# Nanobody replacements against a pentatricopeptide repeat protein

The site on this mitochondrial pentatricopeptide repeat-containing protein from Pentapetalae poses a mixed chemical problem. Its helices and short loops expose polar groups beside hydrophobic side chains, so a binder has to cover the greasy surface without leaving buried hydrogen-bonding groups unpartnered. All structures and outcomes here are model predictions, plausible but untested by experiment.

Target: MTLYMPLFKACTTLRSLTRLHAHLTVTGLQKDPLASTKLIESYSQMGSVQTSRLVFDQFPNPDSFMWGVLIKCYVWNGLFEEAISVYQNMLERLAELNQFVFPSVLRACSAINDLRMGKKVHAMIVKSGFESDP

Starting nanobody: QVQLQESGGGLVQAGGSLRLSCAASGTTSSITDTGWYRQAPGKERELVAGILITGFALYADSVKSRFTISRDNAKNTVYLQMNSLKPEDTAVYYCAAGARGRRYRLYWGQGTQVTVSS

Backbone model:
Amino acid sequence: MTLYMPLFKACTTLRSLTRLHAHLTVTGLQKDPLASTKLIESYSQMGSVQTSRLVFDQFPNPDSFMWGVLIKCYVWNGLFEEAISVYQNMLERLAELNQFVFPSVLRACSAINDLRMGKKVHAMIVKSGFESDP
Amino acid sequence: QVQLQESGGGLVQAGGSLRLSCAASGTTSSITDTGWYRQAPGKERELVAGILITGFALYADSVKSRFTISRDNAKNTVYLQMNSLKPEDTAVYYCAAGARGRRYRLYWGQGTQVTVSS
């Protein structure tokens, strides 16, 4: 049960978000992957991708969904080369992938015309049995 | 555009302290956050501390309690106070300002060397 999730809707400023973040930290709720994922997403929407990255880096053993959210945050903010670097780091650390990551990585590859990486991502989609086409 | 100048690096004995500065100029009103990164030889650049324009700060676990990030709004300067330094803290330290104009961008300093001898 994630009773704190409606509180994120009420956060319209960085100040209110940092208050919620502090509350989640003091109560230990940031250990819930959903809460930390929402923090990552919320900070990137409010213009601090570096804070999103620190939240991510503090989370032990992030799953492929959380990695995908971080990549999406970089892409959303136009940091495409960084998004591709994060994807490569994810591949080094995870044995299994979640298809959630692929649309964001493909968007980054397209934005910087990295055809070689785009080909690698498409090959990974086929190899993994994920054949979604956004 | 934003320009950043780091200073305060140097050689220090283990257990010592250094204070790094990151002075911002240019369109500083667009800055939303500043991060301190470090890169040791042969390693990836890692984000060790960040501070929002509001003053809210976060730290990587490897430096928590030893490093303090702070800002002086009047000087457009962010500081990294590094205490209880260890040889593994040896790296080139970079600051990066996150700024939102039409889109979010990171602006990087040139880096300052910190060397911690045992």

Numbering runs sequentially along each chain and follows no antibody scheme. Replacements are always in the binder, and the starting nanobody served as the first lead.

## 1. Thr32Val and Asp33Glu

In CDR1, Thr32 hydrogen-bonded to the backbone of target Gly47, and Asp33 to target Ser48 and Gln50. Predicted binding strength for this variant was far lower than for the current lead, which was kept. Glu33 bonded to the target backbone from Val49 to Thr51, but Val32 only grazed target Gly47. Valine lacks threonine's hydroxyl, so the lost bond was a plausible cause.

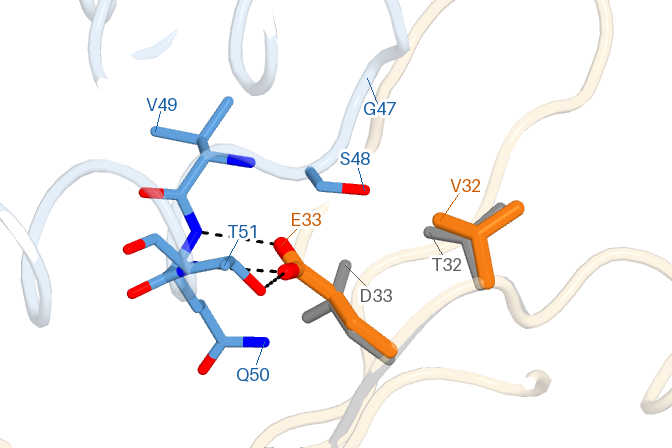
Thr32Val and Asp33Glu beside target Gly47 to Thr51, with old side chains gray, new ones orange and target residues blue. Here and below, any dashes link polar atoms that lie close in one sampled model; a bond that most other predictions lack is treated as absent in the text.

## 2. Gly35Ser and Ala97Leu

Gly35 in CDR1 and Ala97 in CDR3 each brushed target Gln50. With these replacements adopted, the target was predicted to be held more tightly, and the variant became the current lead. Ser35 rested against target Gln50, Leu97 remained marginal, and binder Arg100 gained a hydrogen bond to the backbone of target Ser44. Closer packing may have helped, though neither replacement could be credited alone.

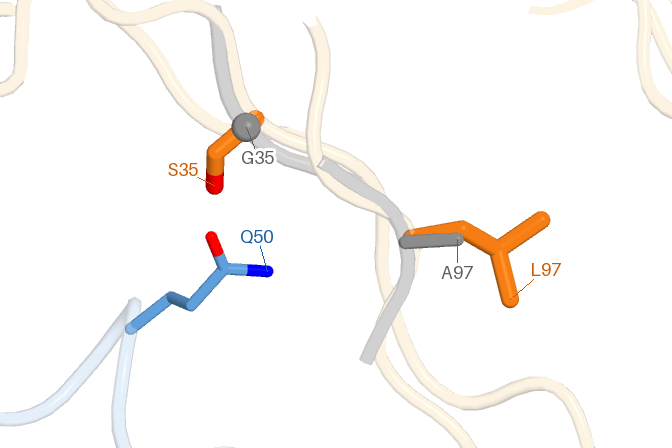
Gly35Ser and Ala97Leu near target Gln50.

## 3. Ala96Lys and Tyr104Leu

In CDR3, the backbone of Ala96 bonded to target Gln50. Tyr104 hydrogen-bonded to target Ser48 and Gln50 and lay against target Val49, Asn77 and Leu79. Frankly, the prediction looked like a large step backward, and the variant was dropped. No reliable binding mode emerged. Lysine may have crowded the interface, or leucine may have covered too little of the ring's footprint.

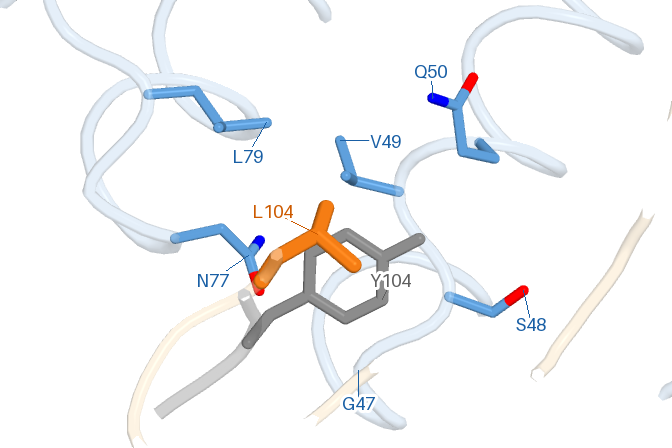
Tyr104Leu with target Gly47 to Gln50, Asn77 and Leu79.

## 4. Tyr59Gln and Leu97Asp

Tyr59 in CDR2 bonded through its backbone to target Gln58, while Leu97 skimmed target Gln50. With both replacements in place, the modelled binder appeared to fall far short of the current lead and was set aside. It could not be placed with confidence. The old contacts explained little, although a new charge at position 97 might have disturbed CDR3.

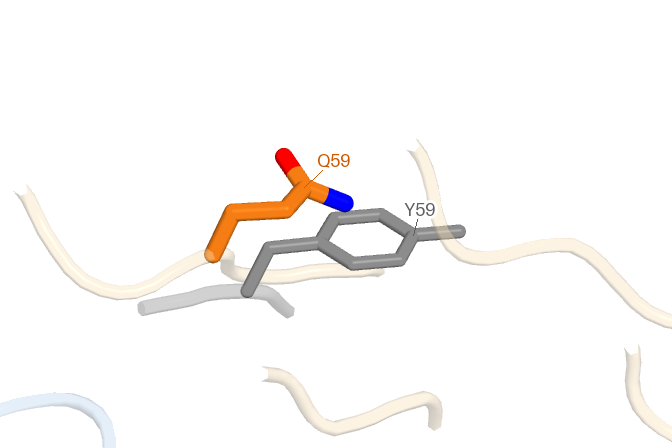
Tyr59Gln, with no target residue near enough to draw.

## 5. Arg103Val and Tyr104Gln

Arg103 in CDR3 had no consistent partner, whereas Tyr104 spanned target Ser48 to Gln50, Asn77 and Leu79. Following these replacements, the target was expected to be bound less well, so the current lead stayed. Val103 met target Asn77 and Gly78, and Gln104 bonded to the backbone of target Gly47, Val49 and Asn77. These gains apparently did not offset losing the ring's contact with target Leu79 and binder Arg100's bond to target Asn77.

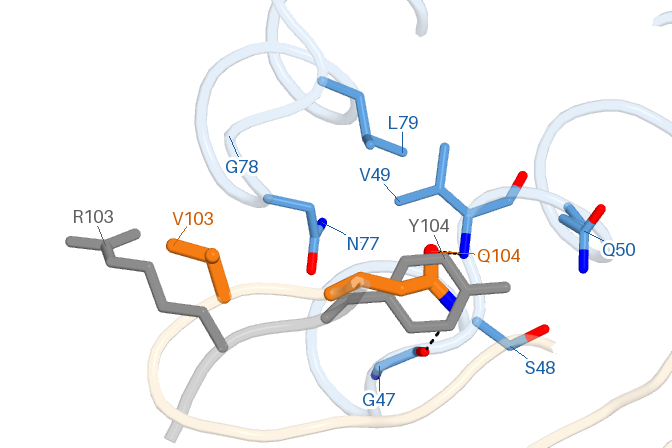
Arg103Val and Tyr104Gln among target Gly47 to Gln50 and Asn77 to Leu79.

## 6. Arg100Tyr and Leu106His

In CDR3, Arg100 hydrogen-bonded to target Asn77 and the backbone of target Ser44 and Gly47. Leu106 lay against target Gln50 and Leu79. Computed binding strength fell far below that of the current lead, and the variant was discarded. The model found no dependable arrangement. Tyrosine probably could not reproduce arginine's spread of bonds, and histidine brought polarity to a partly hydrophobic contact.

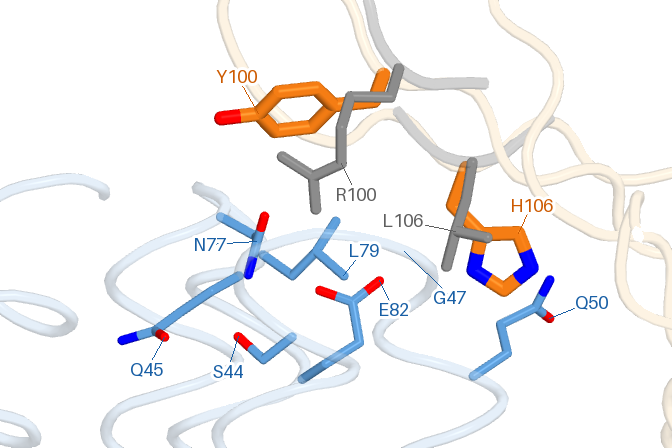
Arg100Tyr and Leu106His laid onto the earlier design's pose, near target Ser44, Gly47, Gln50, Asn77 and Leu79.

## 7. Ser35Tyr and Leu106Arg

Ser35 and Leu106 both touched target Gln50, and Leu106 also reached target Leu79. Were this pair adopted, the model suggested, the target would be held far more weakly, so it was not. The binder's placement was uncertain. A ring could have overfilled the space at position 35, and arginine's charge was a poor chemical match for target Leu79.

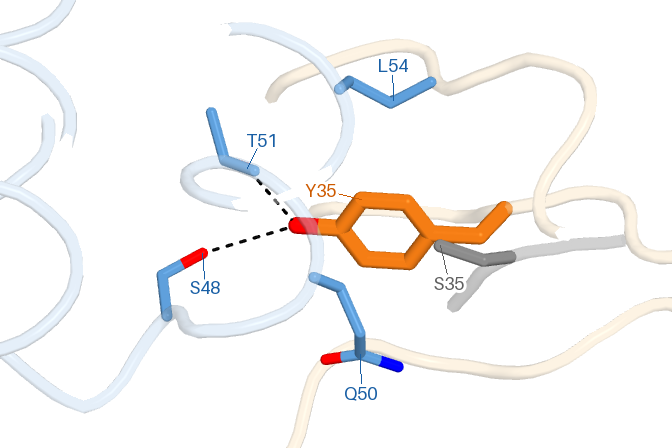
Ser35Tyr near target Ser48, Gln50, Thr51 and Leu54.

## 8. Phe56Leu and Tyr59Ile

In CDR2, Phe56 leaned on target Thr18 and His21, and Tyr59 made its backbone bond to target Gln58. The predicted result looked like a wash, leaving the current lead in place. Leu56 kept the same partners and Ile59 kept the bond, while binder Thr54 gained a hydrogen bond to target Thr18. Neither position seemed to need an aromatic ring.

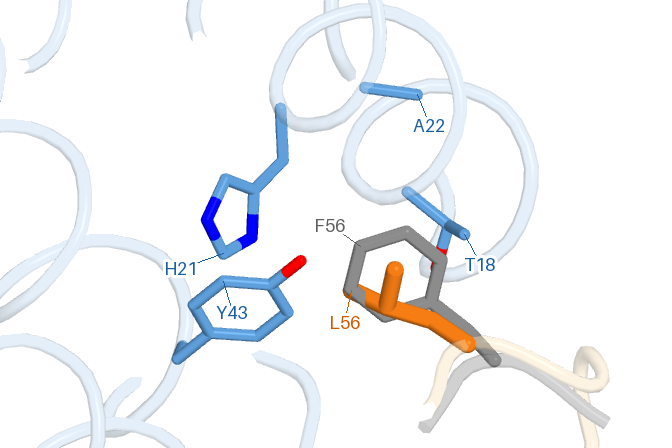
Phe56Leu with target Thr18, His21, Ala22 and Tyr43.

## 9. Phe56Asp and Leu106Gly

Phe56 covered target Thr18 and His21, and Leu106 covered target Gln50 and Leu79. With these replacements, the binder was predicted to underperform the current lead badly and was rejected. It docked differently, with Asp56 in a salt bridge to target Arg19 and Gly106 lacking any lasting contact. Removing both hydrophobic side chains probably cost the original binding mode its support.

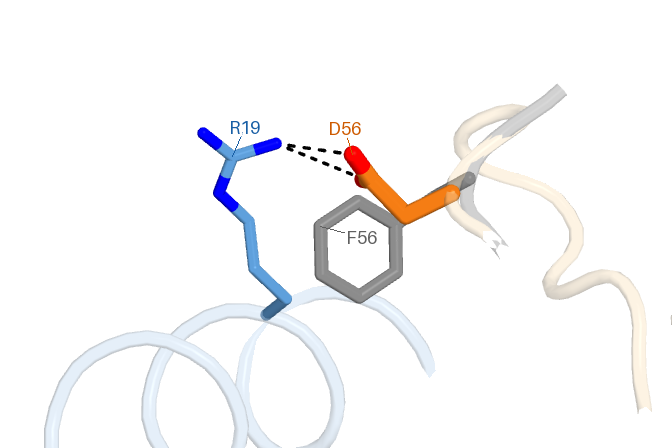
Phe56Asp near target Arg19, with the old binder laid onto the new pose.

## 10. Leu58Met and Tyr104Ser

Leu58 in CDR2 sat against target His21 and Leu54, and Tyr104 bridged the target's Ser48 and Leu79 regions. After these replacements, computed binding was far worse than for the current lead, which was retained. Met58 added target Val55 and Gln58 to its partners, but Ser104 reached only target Asn77, and binder Ala96 lost its bond to target Gln50. The much smaller side chain at 104 was the likelier cause.

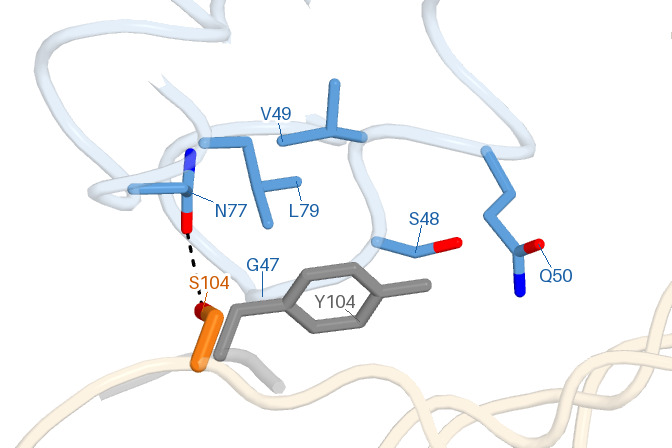
Tyr104Ser with target Gly47 to Gln50, Asn77 and Leu79.

## 11. Ser35Tyr and Tyr104Phe

Ser35 adjoined target Gln50, and Tyr104 hydrogen-bonded to that residue and to target Ser48. Modelled binding strength was far lower than for the current lead, so neither replacement was kept. Tyr35 bonded to target Ser48 and Thr51, Phe104 touched only target Gln50, and binder Asp33 and Ala96 both lost their bonds to it. Crowding at 35, the missing hydroxyl at 104, or both may have upset this network.

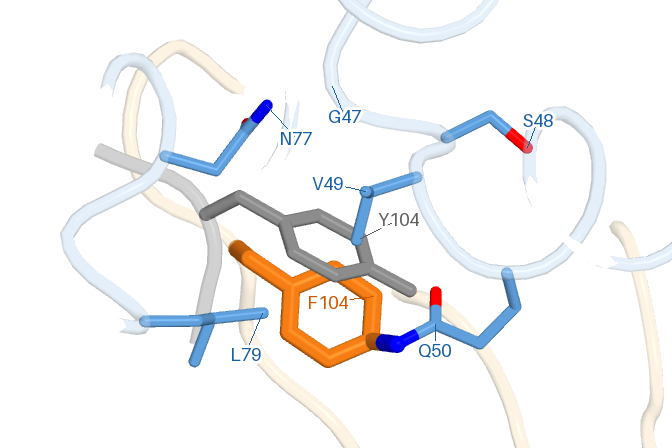
Tyr104Phe with target Gly47 to Gln50, Asn77 and Leu79.

## 12. Thr54Tyr and Leu106Ile

Thr54 in CDR2 touched target Leu14, and Leu106 touched target Gln50 and Leu79. With this pair adopted, the target was expected to be held about equally tightly, and the current lead stood. Tyr54 extended to target Arg15, and Ile106 preserved leucine's contacts. Position 54 apparently had room to spare, and a similar branched hydrophobe seemed to serve at 106.

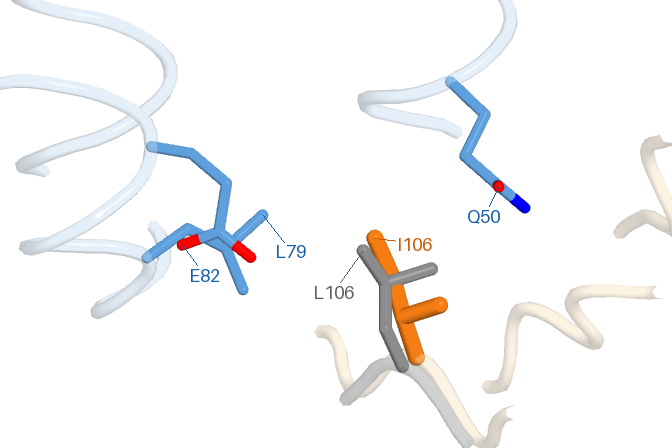
Leu106Ile beside target Gln50, Leu79 and Glu82.

## 13. Gly50Asn and Leu58Ile

In CDR2, Gly50 lay just within reach of target Leu54, and Leu58 contacted that residue and target His21. In the model the variant looked no better or worse, and it was not carried forward. Asn50 met target Gln50 and hydrogen-bonded to target Thr51, while Ile58 traded target His21 for Gln58. The new bond may simply have repaid the cost of stripping water from an amide.

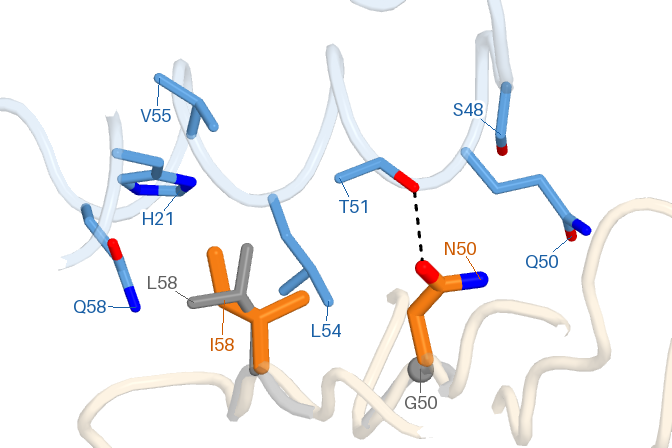
Gly50Asn and Leu58Ile near target His21, Gln50, Thr51, Leu54 and Gln58.

## 14. Asp33Glu and Ser35Gly

Asp33 hydrogen-bonded to target Ser48 and Gln50, and Ser35 sat against the latter. With both replaced, the binder was predicted to outbind the current lead and took its place. Glu33 bonded to the backbone of target Val49, Gln50 and Thr51, and to the Thr51 side chain. Binder Leu52 gained contact with target Tyr43 and Thr51.

Glutamate's extra methylene probably let its carboxylate reach backbone NH groups at the start of a target helix, a favorable setting for negative charge. Gly35 may have given it room. Since Glu33 made the same bonds in variant 1, Thr32Val became the likelier cause of that loss.

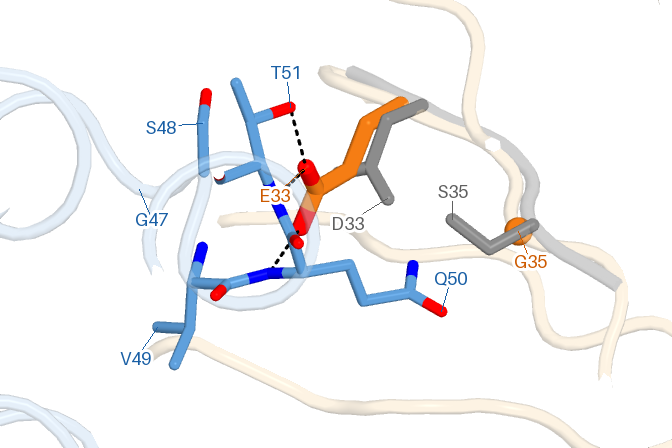
Asp33Glu and Ser35Gly beside target Gly47 to Thr51.

## 15. Thr32Val and Phe56Met

Thr32 now touched target Leu14 as well as bonding to the backbone of target Gly47. Phe56 still covered target Thr18 and His21. Following these replacements, the target was predicted to be bound far worse, and the variant was dropped. No trustworthy complex formed. Because position 56 had tolerated leucine, suspicion fell mainly on the lost hydroxyl at 32, though methionine was not cleared.

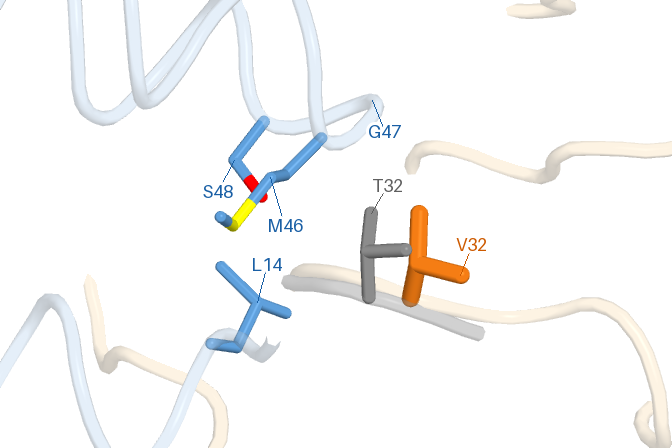
Thr32Val laid onto the earlier design's pose, near target Leu14 and Met46 to Ser48.

## 16. Thr32Lys and Leu106Asp

Thr32 engaged target Leu14 and Gly47, and Leu106 engaged target Gln50 and Leu79. Expected binding strength was far below that of the current lead, which remained. The binder moved to another orientation, with Lys32 against target Thr27 and Asp106 against target Leu3. Both original sites were probably ill suited to a charged side chain.

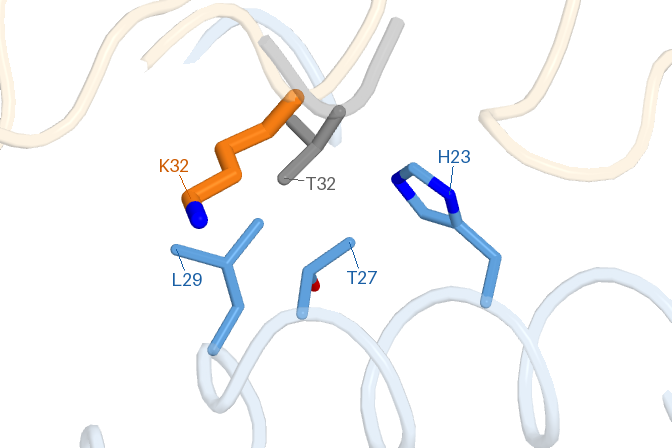
Thr32Lys near target His23, Thr27 and Leu29, with the old binder laid onto the new pose.

## 17. Thr32Val and Thr54Gly

Both threonines touched target Leu14. Thr32 also bonded to target Gly47, and Thr54 reached target Arg15. Had this pair been adopted, the predicted hold on the target would have been far weaker, so it was passed over. The model could not settle on a placement. The missing hydroxyl at 32 was again suspect, with lost packing at 54 a possible contributor.

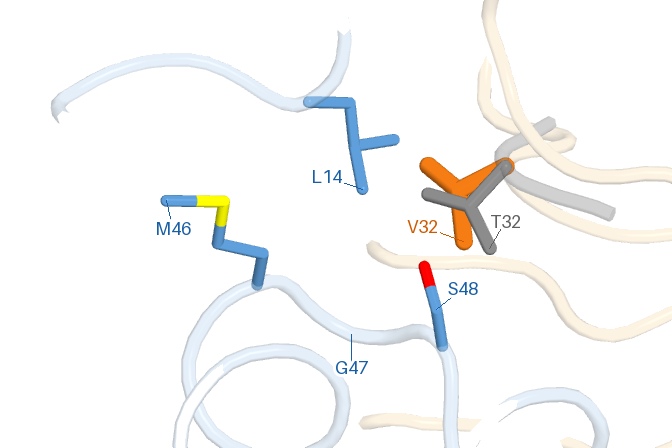
Thr32Val laid onto the earlier design's pose, beside target Leu14, Met46, Gly47 and Ser48.

## 18. Thr32Gly and Leu97Ala

Thr32 held its contacts with target Leu14 and Gly47, while Leu97 only skirted target Gln50. The computed result looked like a major setback, and the current lead was kept. Gly32 made no stable contact and Ala97 stayed marginal. The binder shifted, its Glu33 losing the backbone bonds to target Val49 and Gln50 and its Glu44 pairing with target Arg93. Thr32 may have helped keep CDR1 in register, although an indirect role for Leu97 remained possible.

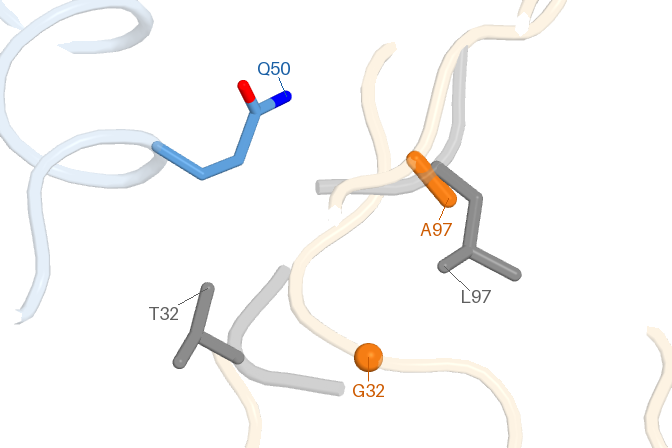
Thr32Gly and Leu97Ala near target Gln50, with the old binder laid onto the new pose.

## What this target wants from a binder

The best design was variant 14, which differed from the start only by Asp33Glu and Ala97Leu. Its interface was modelled with confidence, and its predicted binding was far better than that of the starting nanobody.

Final nanobody: QVQLQESGGGLVQAGGSLRLSCAASGTTSSITETGWYRQAPGKERELVAGILITGFALYADSVKSRFTISRDNAKNTVYLQMNSLKPEDTAVYYCALGARGRRYRLYWGQGTQVTVSS

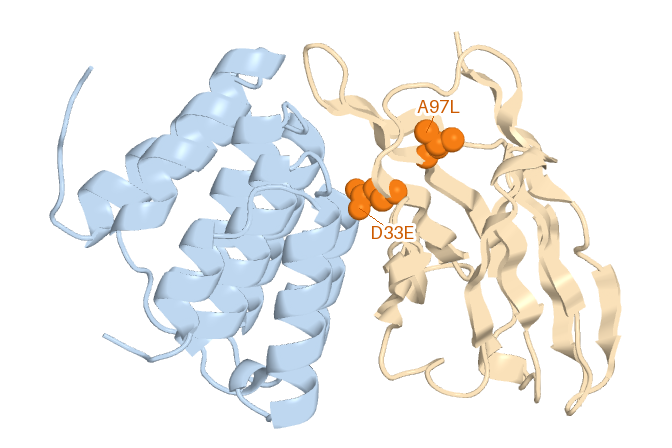
The final complex, with the target pale blue, the binder pale orange and side chains that differ from the start as orange spheres.

The predictions favored a polar core around target Gly47 to Thr51. Binder Thr32 supplied a small hydrogen-bond donor for target Gly47, and Glu33 a carboxylate long enough to reach the target backbone. Binder Tyr37 and the backbone of Ala96 bonded to target Gln50. Position 35 did best when small. Leu97 was present in both improved designs, but its slight contact did not explain a benefit.

Around that core, the predictions favored hydrophobic cover: binder Tyr104 across target Val49, Asn77 and Leu79, and leucine or isoleucine at 106 against target Leu79. Framework Leu47 covered target Arg53 and Leu54. CDR2 was more permissive, accepting tyrosine at 54, leucine at 56 and isoleucine at 58 or 59 without predicted gain.

The predictions argued against replacing binder Thr32 or Tyr104, putting tyrosine at 35, or using glycine or a polar or charged residue at 106. Single variants also cautioned against Asp56, Lys96, Asp97 and Tyr100. Every replacement was tested as part of a pair, so the recurring patterns deserve the most weight.